# Mutations in a minibinder against a response regulator receiver protein

The target is a response regulator receiver protein from Cyanobacteriota.

Target sequence: MAIVLIVDDSPTARQMAAEQLKLQGYTTIEARDGKEGIERVQSLIPDIVITDIVMPNMNGYEFCRWIKTNESTKDVPTIMCSTKDQDFDKYWGLKQGADAYLIKPYSPAELIMTVRKLLSGVAS

Starting binder sequence: SEKERIERQLDRIEDVVENYPDEIDRDDLKTILRMLMKEAKIAKENGFKKNLKKAKRLIKMVEKLLQ

Here is the predicted structure of the unmutated complex.
């Protein structure tokens, strides 16, 4: 059973994502910012990360870069979620190593499909 | 609106170029330059004077970094 880490400073956004993922049979772990996200990953490496970009203390770009630069975590698929819909924001997120970029608001179906796609392609 | 879209994109590019210069490689600079030129063209065609001025300033900055 796959473990999904959800990093978002909005309690409502975290709860909505966690609920949808749990309905699909995933186990979820939550964090409020990138620094707390690091603590969660160091305690238990998840199968996939979903992170917001704009967060206090450590933003999603910094967190994604940390994941992708650490040997033990660099292969963990990472989805960035953001209201930032500009071409540059997507370019920059993918440059930091994100495996997918979802623009808020996204449907539950979009979230689940993206998670399934990345988990099915773990070797790639 | 298109004016607001351009403004947001220019603000984001400016933030990254000014605050994270060590994270930008030469290919990033070329990509950013192409994005800036596209926005400058749209701003000029639509008479968005503030956006055009900012895009031109950022173009000069990026071109200097590419030297």
């Amino acid at each position: 059973m796959a473990i999904v880490l959800i990093v978002d400073d909005s309690p409502t956004a975290r709860q909505m994502a966690a609920e949808q993922l749990k309905l699909q049979g995933y186990t979820t772990i939550e964090a409020r910012d990138g620094k707390e996200g690091i603590e969660r990953v160091q305690s238990l490496i998840p199968d996939i990360v979903i992170t917001d970009i704009v967060m206090p203390n450590m933003n999603g770009y910094e967190f994604c870069r940390w994941i992708k630069t650490n040997e033990s975590t660099k292969d963990v698929p990472t989805i960035m979620c953001s209201t930032k819909d500009q071409d540059f924001d997507k370019y920059w997120g993918l440059k930091q190593g994100a495996d997918a970029y979802l623009i808020k608001p996204y449907s539950p179906a979009e979230l689940i499909m993206t998670v399934r796609k990345l988990l099915s392609g773990v070797a790639s | 609106s298109e004016k607001e879209r351009i403004e947001r994109q220019l603000d984001r590019i400016e933030d990254v170029v000014e605050n994270y210069p060590d994270e930008i490689d030469r290919d990033d600079l070329k990509t950013i330059l192409r994005m800036l030129m596209k926005e400058a063209k749209i701003a000029k065609e639509n008479g968005f004077k503030k956006n055009l001025k900012k895009a031109k300033r950022l173009i000069k900055m990026v071109e200097k970094l590419l030297q």

All structures and effects on binding described here are computed predictions, not measurements.

## 1. D27→V/D28→F

Mutating D27→V/D28→F in helix 2 of the starting binder lowers predicted affinity. Binder D27 only grazes target Y91, whereas D28 hydrogen-bonds to it and forms a salt bridge with target K95. Phenylalanine can make neither bond, which may explain the loss, but the variant cannot be placed reliably on the target. The starting design remains the current lead.

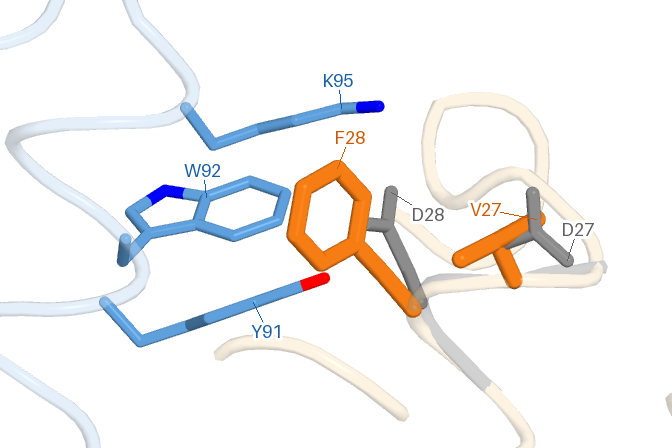
D27→V/D28→F laid onto the earlier design's pose, with old side chains in gray, new ones in orange and target Y91, W92 and K95 in blue. Dashes in these pictures mark polar contacts in a single prediction; a bond that most other predictions lack is treated as absent in the text.

## 2. I24→L/T31→V

With I24→L/T31→V, predicted affinity is essentially unchanged, and neither mutation is kept. In the binder's loop, leucine lies against target W92 as isoleucine does. In helix 2, valine preserves threonine's contact with target Y91, suggesting that the hydroxyl contributes little.

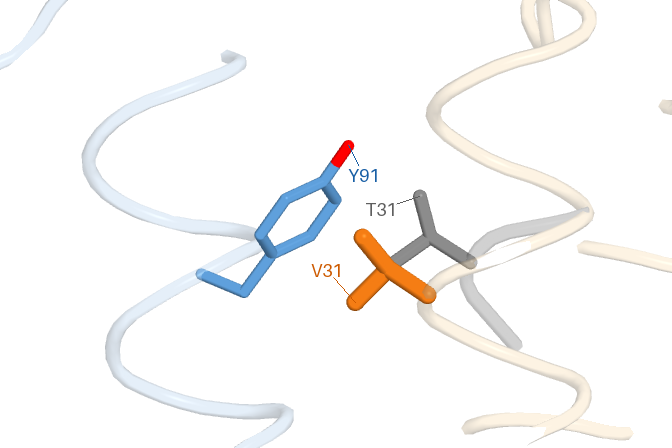
T31→V beside target Y91.

## 3. R12→H/T31→A

The R12→H/T31→A variant is a better predicted binder and becomes the current lead. In helix 1, binder R12 forms a salt bridge with target D89 but sits near the like charge of target K84. Histidine hydrogen-bonds to D89, retains contact with target F88 and adds packing against target Y61 and W92. Binder A31 still touches target Y91, and binder K38 gains a salt bridge to target D87. Reduced repulsion and added aromatic packing are plausible causes, although neither mutation is tested alone.

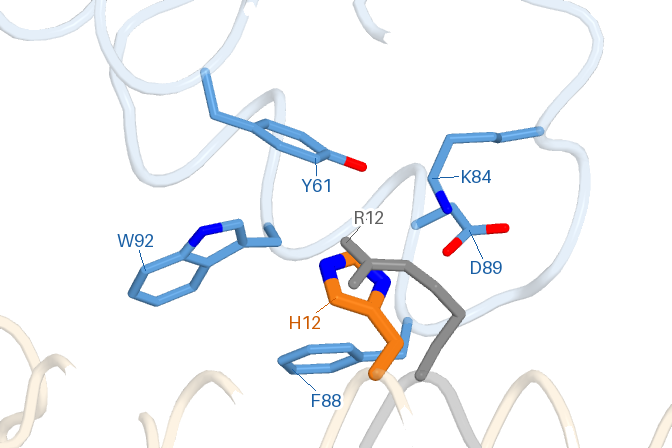
R12→H among target Y61, K84, F88, D89 and W92.

## 4. R5→S/D28→W

Predicted affinity falls sharply with R5→S/D28→W, and no dependable model of the complex results. In the current lead, R5 in helix 1 rests against target Q86 and hydrogen-bonds to it. Serine may be too short to do the same, while tryptophan puts a bulky, neutral ring where the binder's carboxylate engages target Y91 and K95.

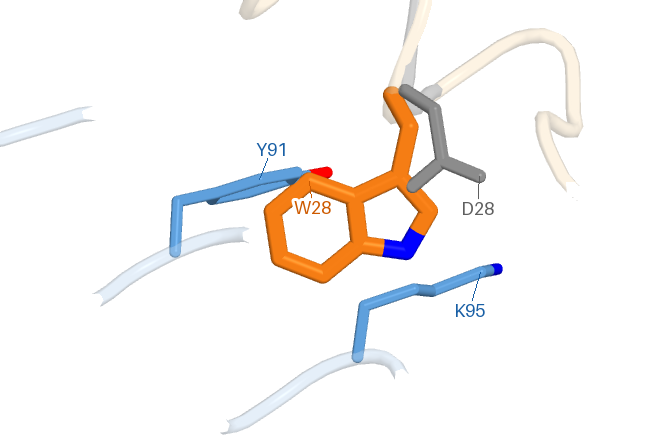
D28→W superimposed on the earlier design's pose, near target Y91 and K95.

## 5. Y20→R/D28→L

Y20→R/D28→L gives a much poorer predicted binder, with an uncertain position on the target. Binder Y20, in the loop, only brushes target E62 and W92. Leucine is close to aspartate in size but cannot bond to target Y91 or K95, so lost polar contacts are a likely cause, though the new arginine may contribute.

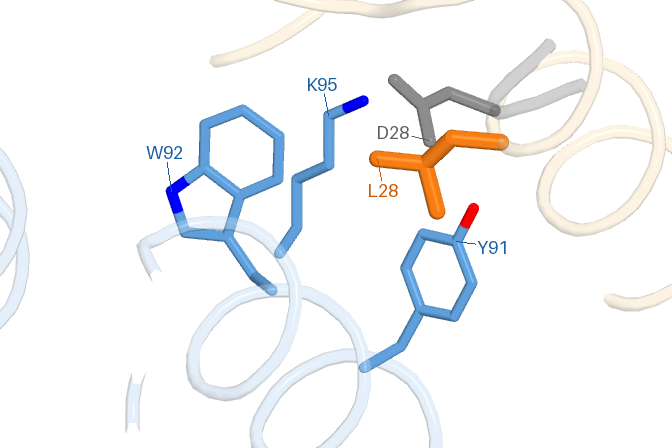
D28→L laid onto the earlier design's pose, with target Y91, W92 and K95.

## 6. D27→G/D28→N/K38→L

Combining D27→G/D28→N/K38→L in helix 2 causes a large fall in predicted affinity. No reliable bound structure emerges, but the mutations remove the charges that pair binder D28 with target K95 and binder K38 with target D87. Glycine may also destabilize the helix, so the loss cannot be assigned to one position.

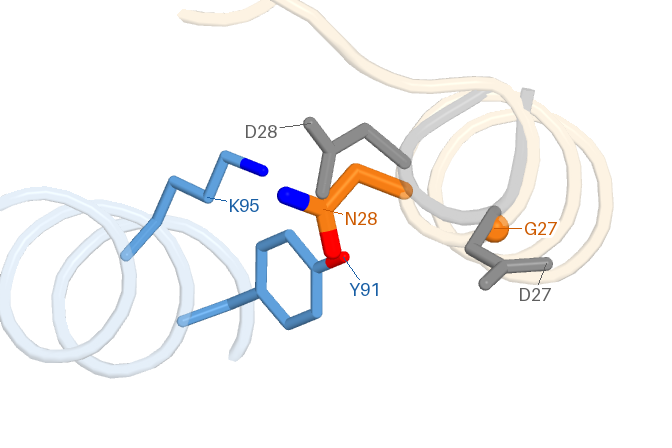
D27→G/D28→N overlaid on the earlier design's pose, beside target Y91 and K95.

## 7. E23→Q/K64→R

Predicted affinity rises with E23→Q/K64→R, and both mutations are carried forward. In the binder's loop, glutamine gives up glutamate's salt bridge to target R65 but gains a hydrogen bond to target Q96, while still lying against target R65 and W92. An amide both donates and accepts hydrogen bonds, which may suit this site. Binder position 64, in helix 3, makes no persistent target contact with either side chain, so Q23 is the likelier contributor.

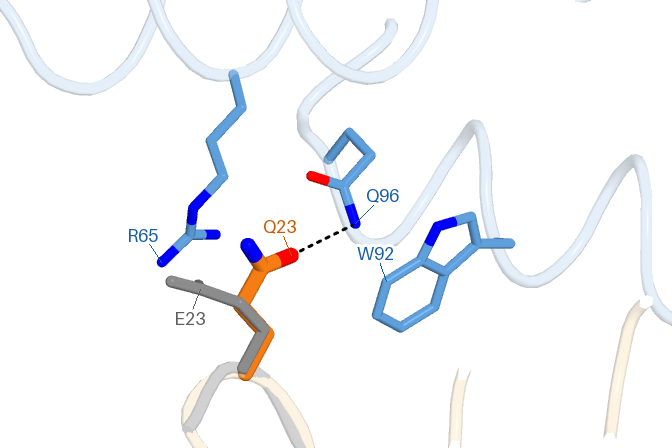
E23→Q with target R65, W92 and Q96.

## 8. H12→R/I13→Q

The helix 1 mutations H12→R/I13→Q make a far poorer predicted binder that cannot be docked with confidence. Restoring arginine presumably sacrifices histidine's packing against target Y61 and W92, and glutamine puts a polar group where binder I13 meets target F88. Because the starting design accommodates R12, the loss of the nonpolar I13 probably matters as well.

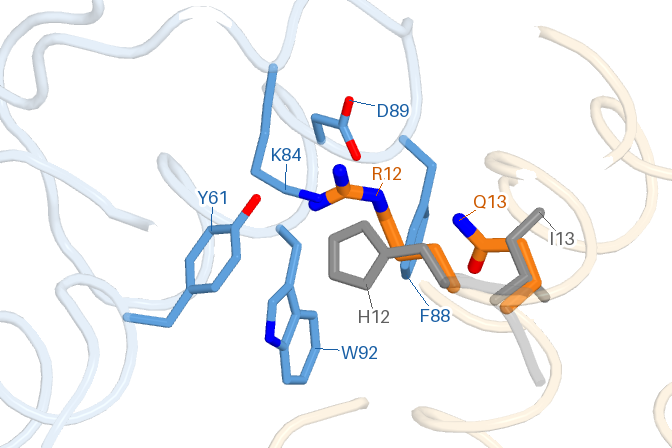
H12→R/I13→Q laid onto the earlier design's pose, among target Y61, K84, F88, D89 and W92.

## 9. R5→E/I24→T

With R5→E/I24→T, predicted affinity drops steeply. Binder position 5 loses its hydrogen bond and packing with target Q86 and now places a negative charge near target D85. Threonine in the loop still touches target W92 but offers less nonpolar surface than isoleucine. Charge repulsion and thinner packing could both contribute.

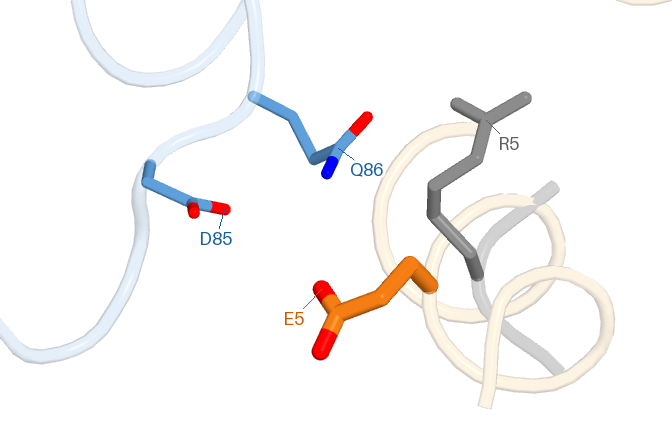
R5→E near target D85 and Q86.

## 10. Y20→H/K41→R/R57→K

Y20→H/K41→R/R57→K leaves predicted affinity about level, so the current lead stands. In that design, binder Y20 hydrogen-bonds to target E62, whereas histidine only skims target W92, suggesting that the bond is dispensable. Binder positions 41 in helix 2 and 57 in helix 3 keep their charge and have no stable target contact before or after.

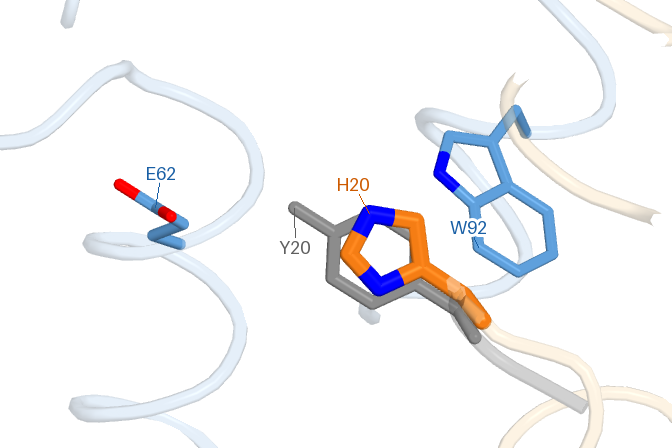
Y20→H with target E62 and W92.

## 11. Q9→F/D25→N/K38→I

A much poorer predicted binder results from Q9→F/D25→N/K38→I, and its binding mode is unresolved. In the current lead, Q9 in helix 1 hydrogen-bonds to the backbone of target D87 and F88, while loop residue D25 and helix 2 residue K38 pair with target K95 and D87, respectively. The new side chains cannot reproduce these backbone bonds or salt bridges, and the losses may add up.

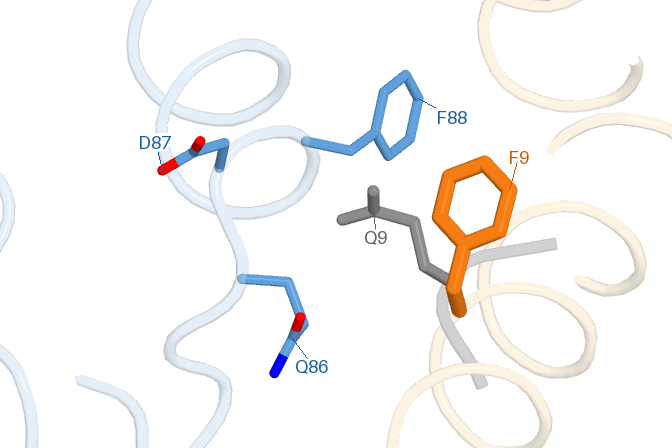
Q9→F beside target Q86, D87 and F88.

## 12. Q9→R/I13→K

Predicted affinity falls far below that of the current lead with Q9→R/I13→K. Both original binder residues lie against target F88. Long, positively charged replacements probably suit that ring poorly and may disrupt the backbone hydrogen bonds made by Q9, although there is no trustworthy model of the complex to confirm this.

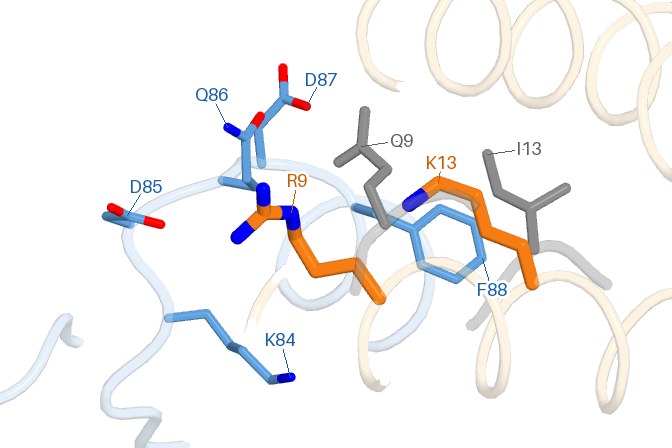
Q9→R/I13→K with target K84, D85, Q86, D87 and F88.

## 13. R5→Q/D25→T/I32→T

The R5→Q/D25→T/I32→T variant is a far poorer predicted binder. Binder position 5 loses its hydrogen bond to target Q86, position 25 loses its salt bridge to target K95, and position 32 in helix 2 no longer sits snugly against target F88. Each new side chain makes only a glancing contact, so the penalty may be spread across the interface.

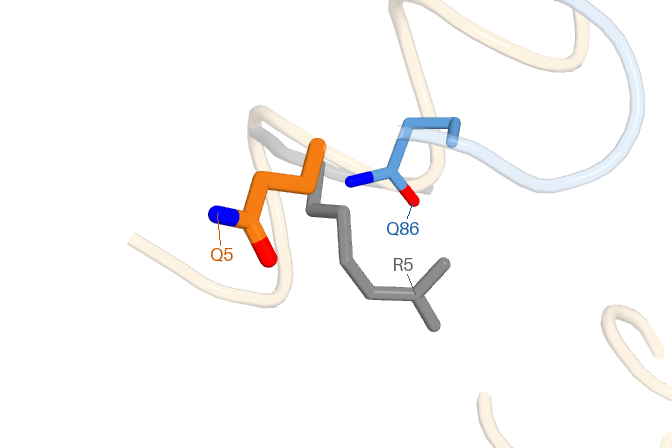
R5→Q next to target Q86.

## 14. I24→L/K41→R/K60→R

I24→L/K41→R/K60→R raises predicted affinity, and this variant becomes the current lead. Binder L24 lies against target W92, as isoleucine does, while positions 41 in helix 2 and 60 in helix 3 make no lasting target contact in either design. I24→L and K41→R each appear earlier in combinations with no net effect. The contacts do not explain this gain.

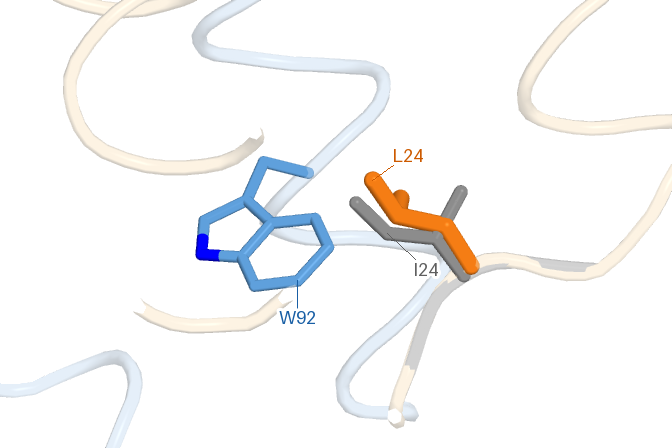
I24→L beside target W92.

## 15. Q23→T/A31→I

Introducing Q23→T/A31→I lowers predicted affinity greatly. In the current lead, Q23 hydrogen-bonds to target R65 and Q96. The shorter threonine makes neither bond and barely reaches target R65, W92 and K95, and binder Y20 also loses its packing against W92. Isoleucine at binder position 31 maintains contact with target Y91, so the loosened loop is the more evident explanation, though the added bulk could matter.

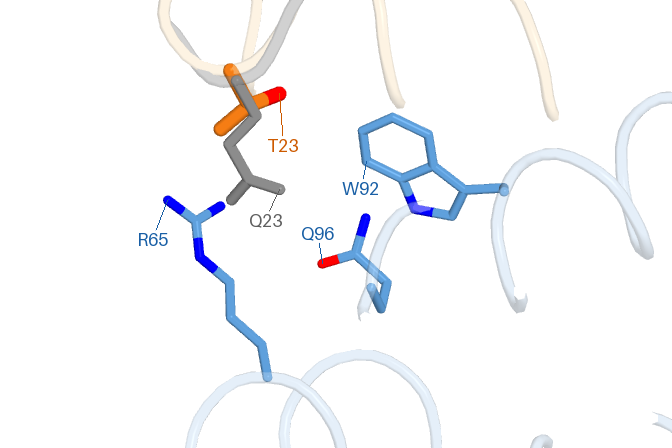
Q23→T with target R65, W92 and Q96.

## 16. Q9→L/I13→M/K38→R

Q9→L/I13→M/K38→R yields a poorer predicted binder. Leucine preserves packing against target Q86 and F88, and methionine still meets F88, but the hydrogen bonds from binder position 9 to the target backbone disappear. Target D87 also loses its salt bridge with binder position 38 and its contact with binder M35. Nonpolar packing appears insufficient to replace these polar interactions, even with a new backbone hydrogen bond between binder R5 and target Q86.

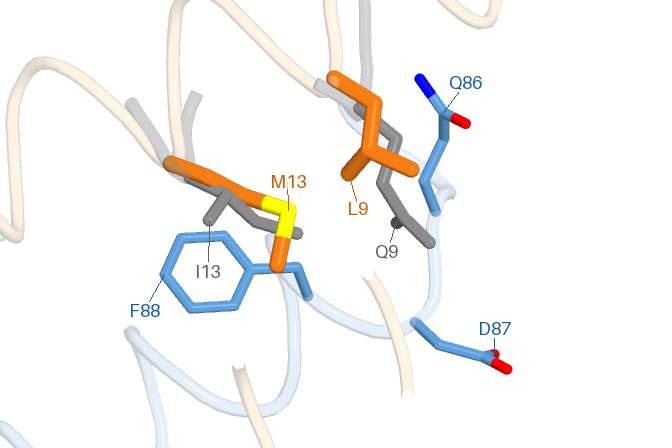
Q9→L/I13→M near target Q86, D87 and F88.

## 17. R5→K/D27→K

Predicted affinity holds roughly steady with R5→K/D27→K, and the mutations are not retained. At binder position 5, lysine keeps the positive charge and engages target Q86 through a backbone hydrogen bond. Binder position 27 has only marginal contact with target Y91 in either form, which probably explains why its charge can be reversed.

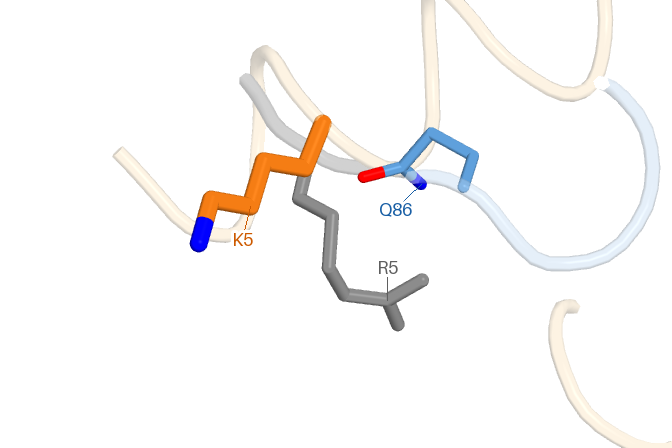
R5→K beside target Q86.

## 18. Q23→E/M35→E

With Q23→E/M35→E, the design is a much poorer predicted binder and has no well-defined placement. Binder M35, in helix 2, lies against target D87, F88 and Y91, so glutamate there would bring a negative charge next to an aspartate and two aromatic rings. Earlier leads accommodate E23, making M35→E the likelier main cause.

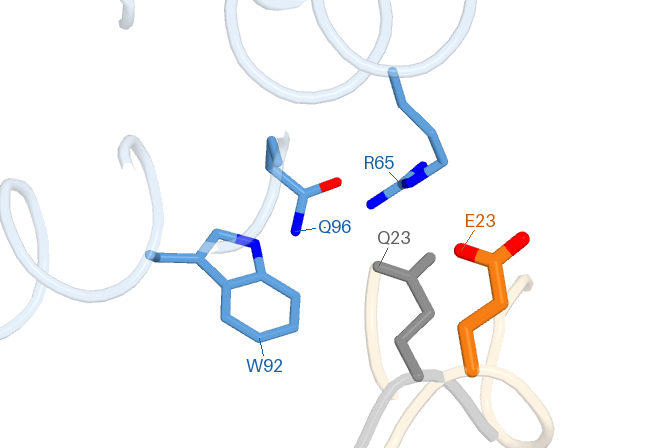
Q23→E with target R65, W92 and Q96.

## 19. Y20→G/L24→E/D28→L

Y20→G/L24→E/D28→L brings a steep fall in predicted affinity, and the bound arrangement is uncertain. In the current lead, loop residues Y20 and L24 both rest on target W92. Glycine removes one side chain, glutamate makes the other charged, and leucine cannot reproduce the bonds from binder D28 to target Y91 and K95. Any of these changes could contribute.

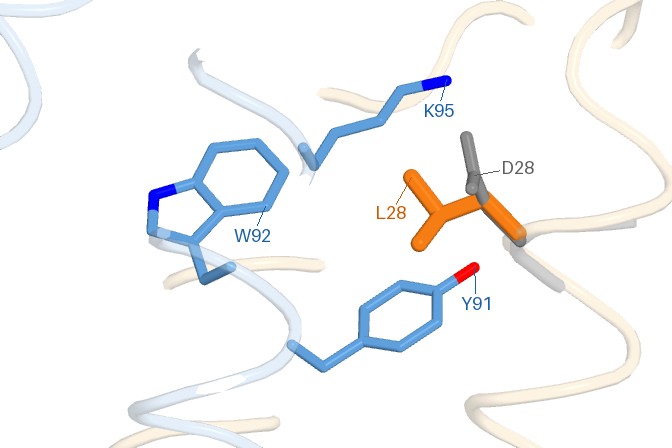
D28→L superimposed on the earlier design's pose, near target Y91, W92 and K95.

## Final design and target preferences

The best design is variant 14, a far better predicted binder than the starting sequence. It carries R12→H/E23→Q/I24→L/T31→A/K41→R/K60→R/K64→R.

Final binder sequence: SEKERIERQLDHIEDVVENYPDQLDRDDLKAILRMLMKEARIAKENGFKKNLKKAKRLIRMVERLLQ

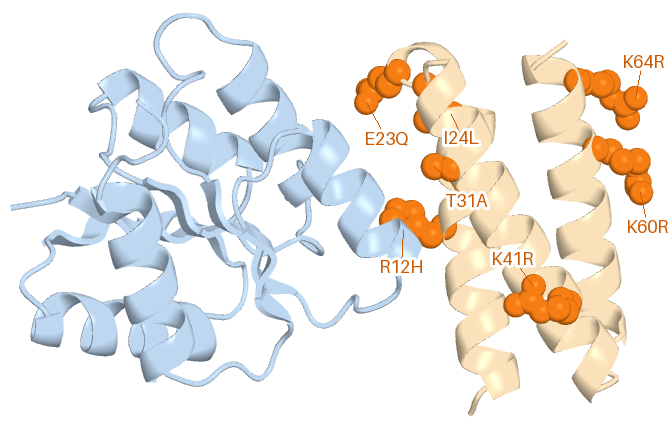
The final complex, with the target in pale blue, the binder in pale orange and side chains that differ from the start as orange spheres.

The predictions favor a binder that covers the target's aromatic residues with mostly nonpolar side chains. Binder I13, V16, I32 and M35 surround target F88; binder V16, Y20 and L24 meet target W92; and binder A31 and M35 lie against target Y91. Histidine appears well suited to binder position 12, where it combines aromatic packing with a hydrogen bond to target D89.

Around this patch, the predictions favor specific polar partners. Glutamine at binder position 9 bonds to the target backbone, and glutamine at 23 bonds to target R65 and Q96. Aspartates at 25 and 28 pair with target K95, lysine at 38 pairs with target D87, and arginine or lysine at 5 engages target Q86. Binder position 27 appears more permissive.

Changes to avoid are polar or charged side chains at binder positions 13, 24, 32 and 35, acidic residues near target D85 or D87, and replacement of binder Q9 or D28. Every variant with such a change has lower predicted affinity, although each carries other mutations, so the contribution of any single position remains an inference.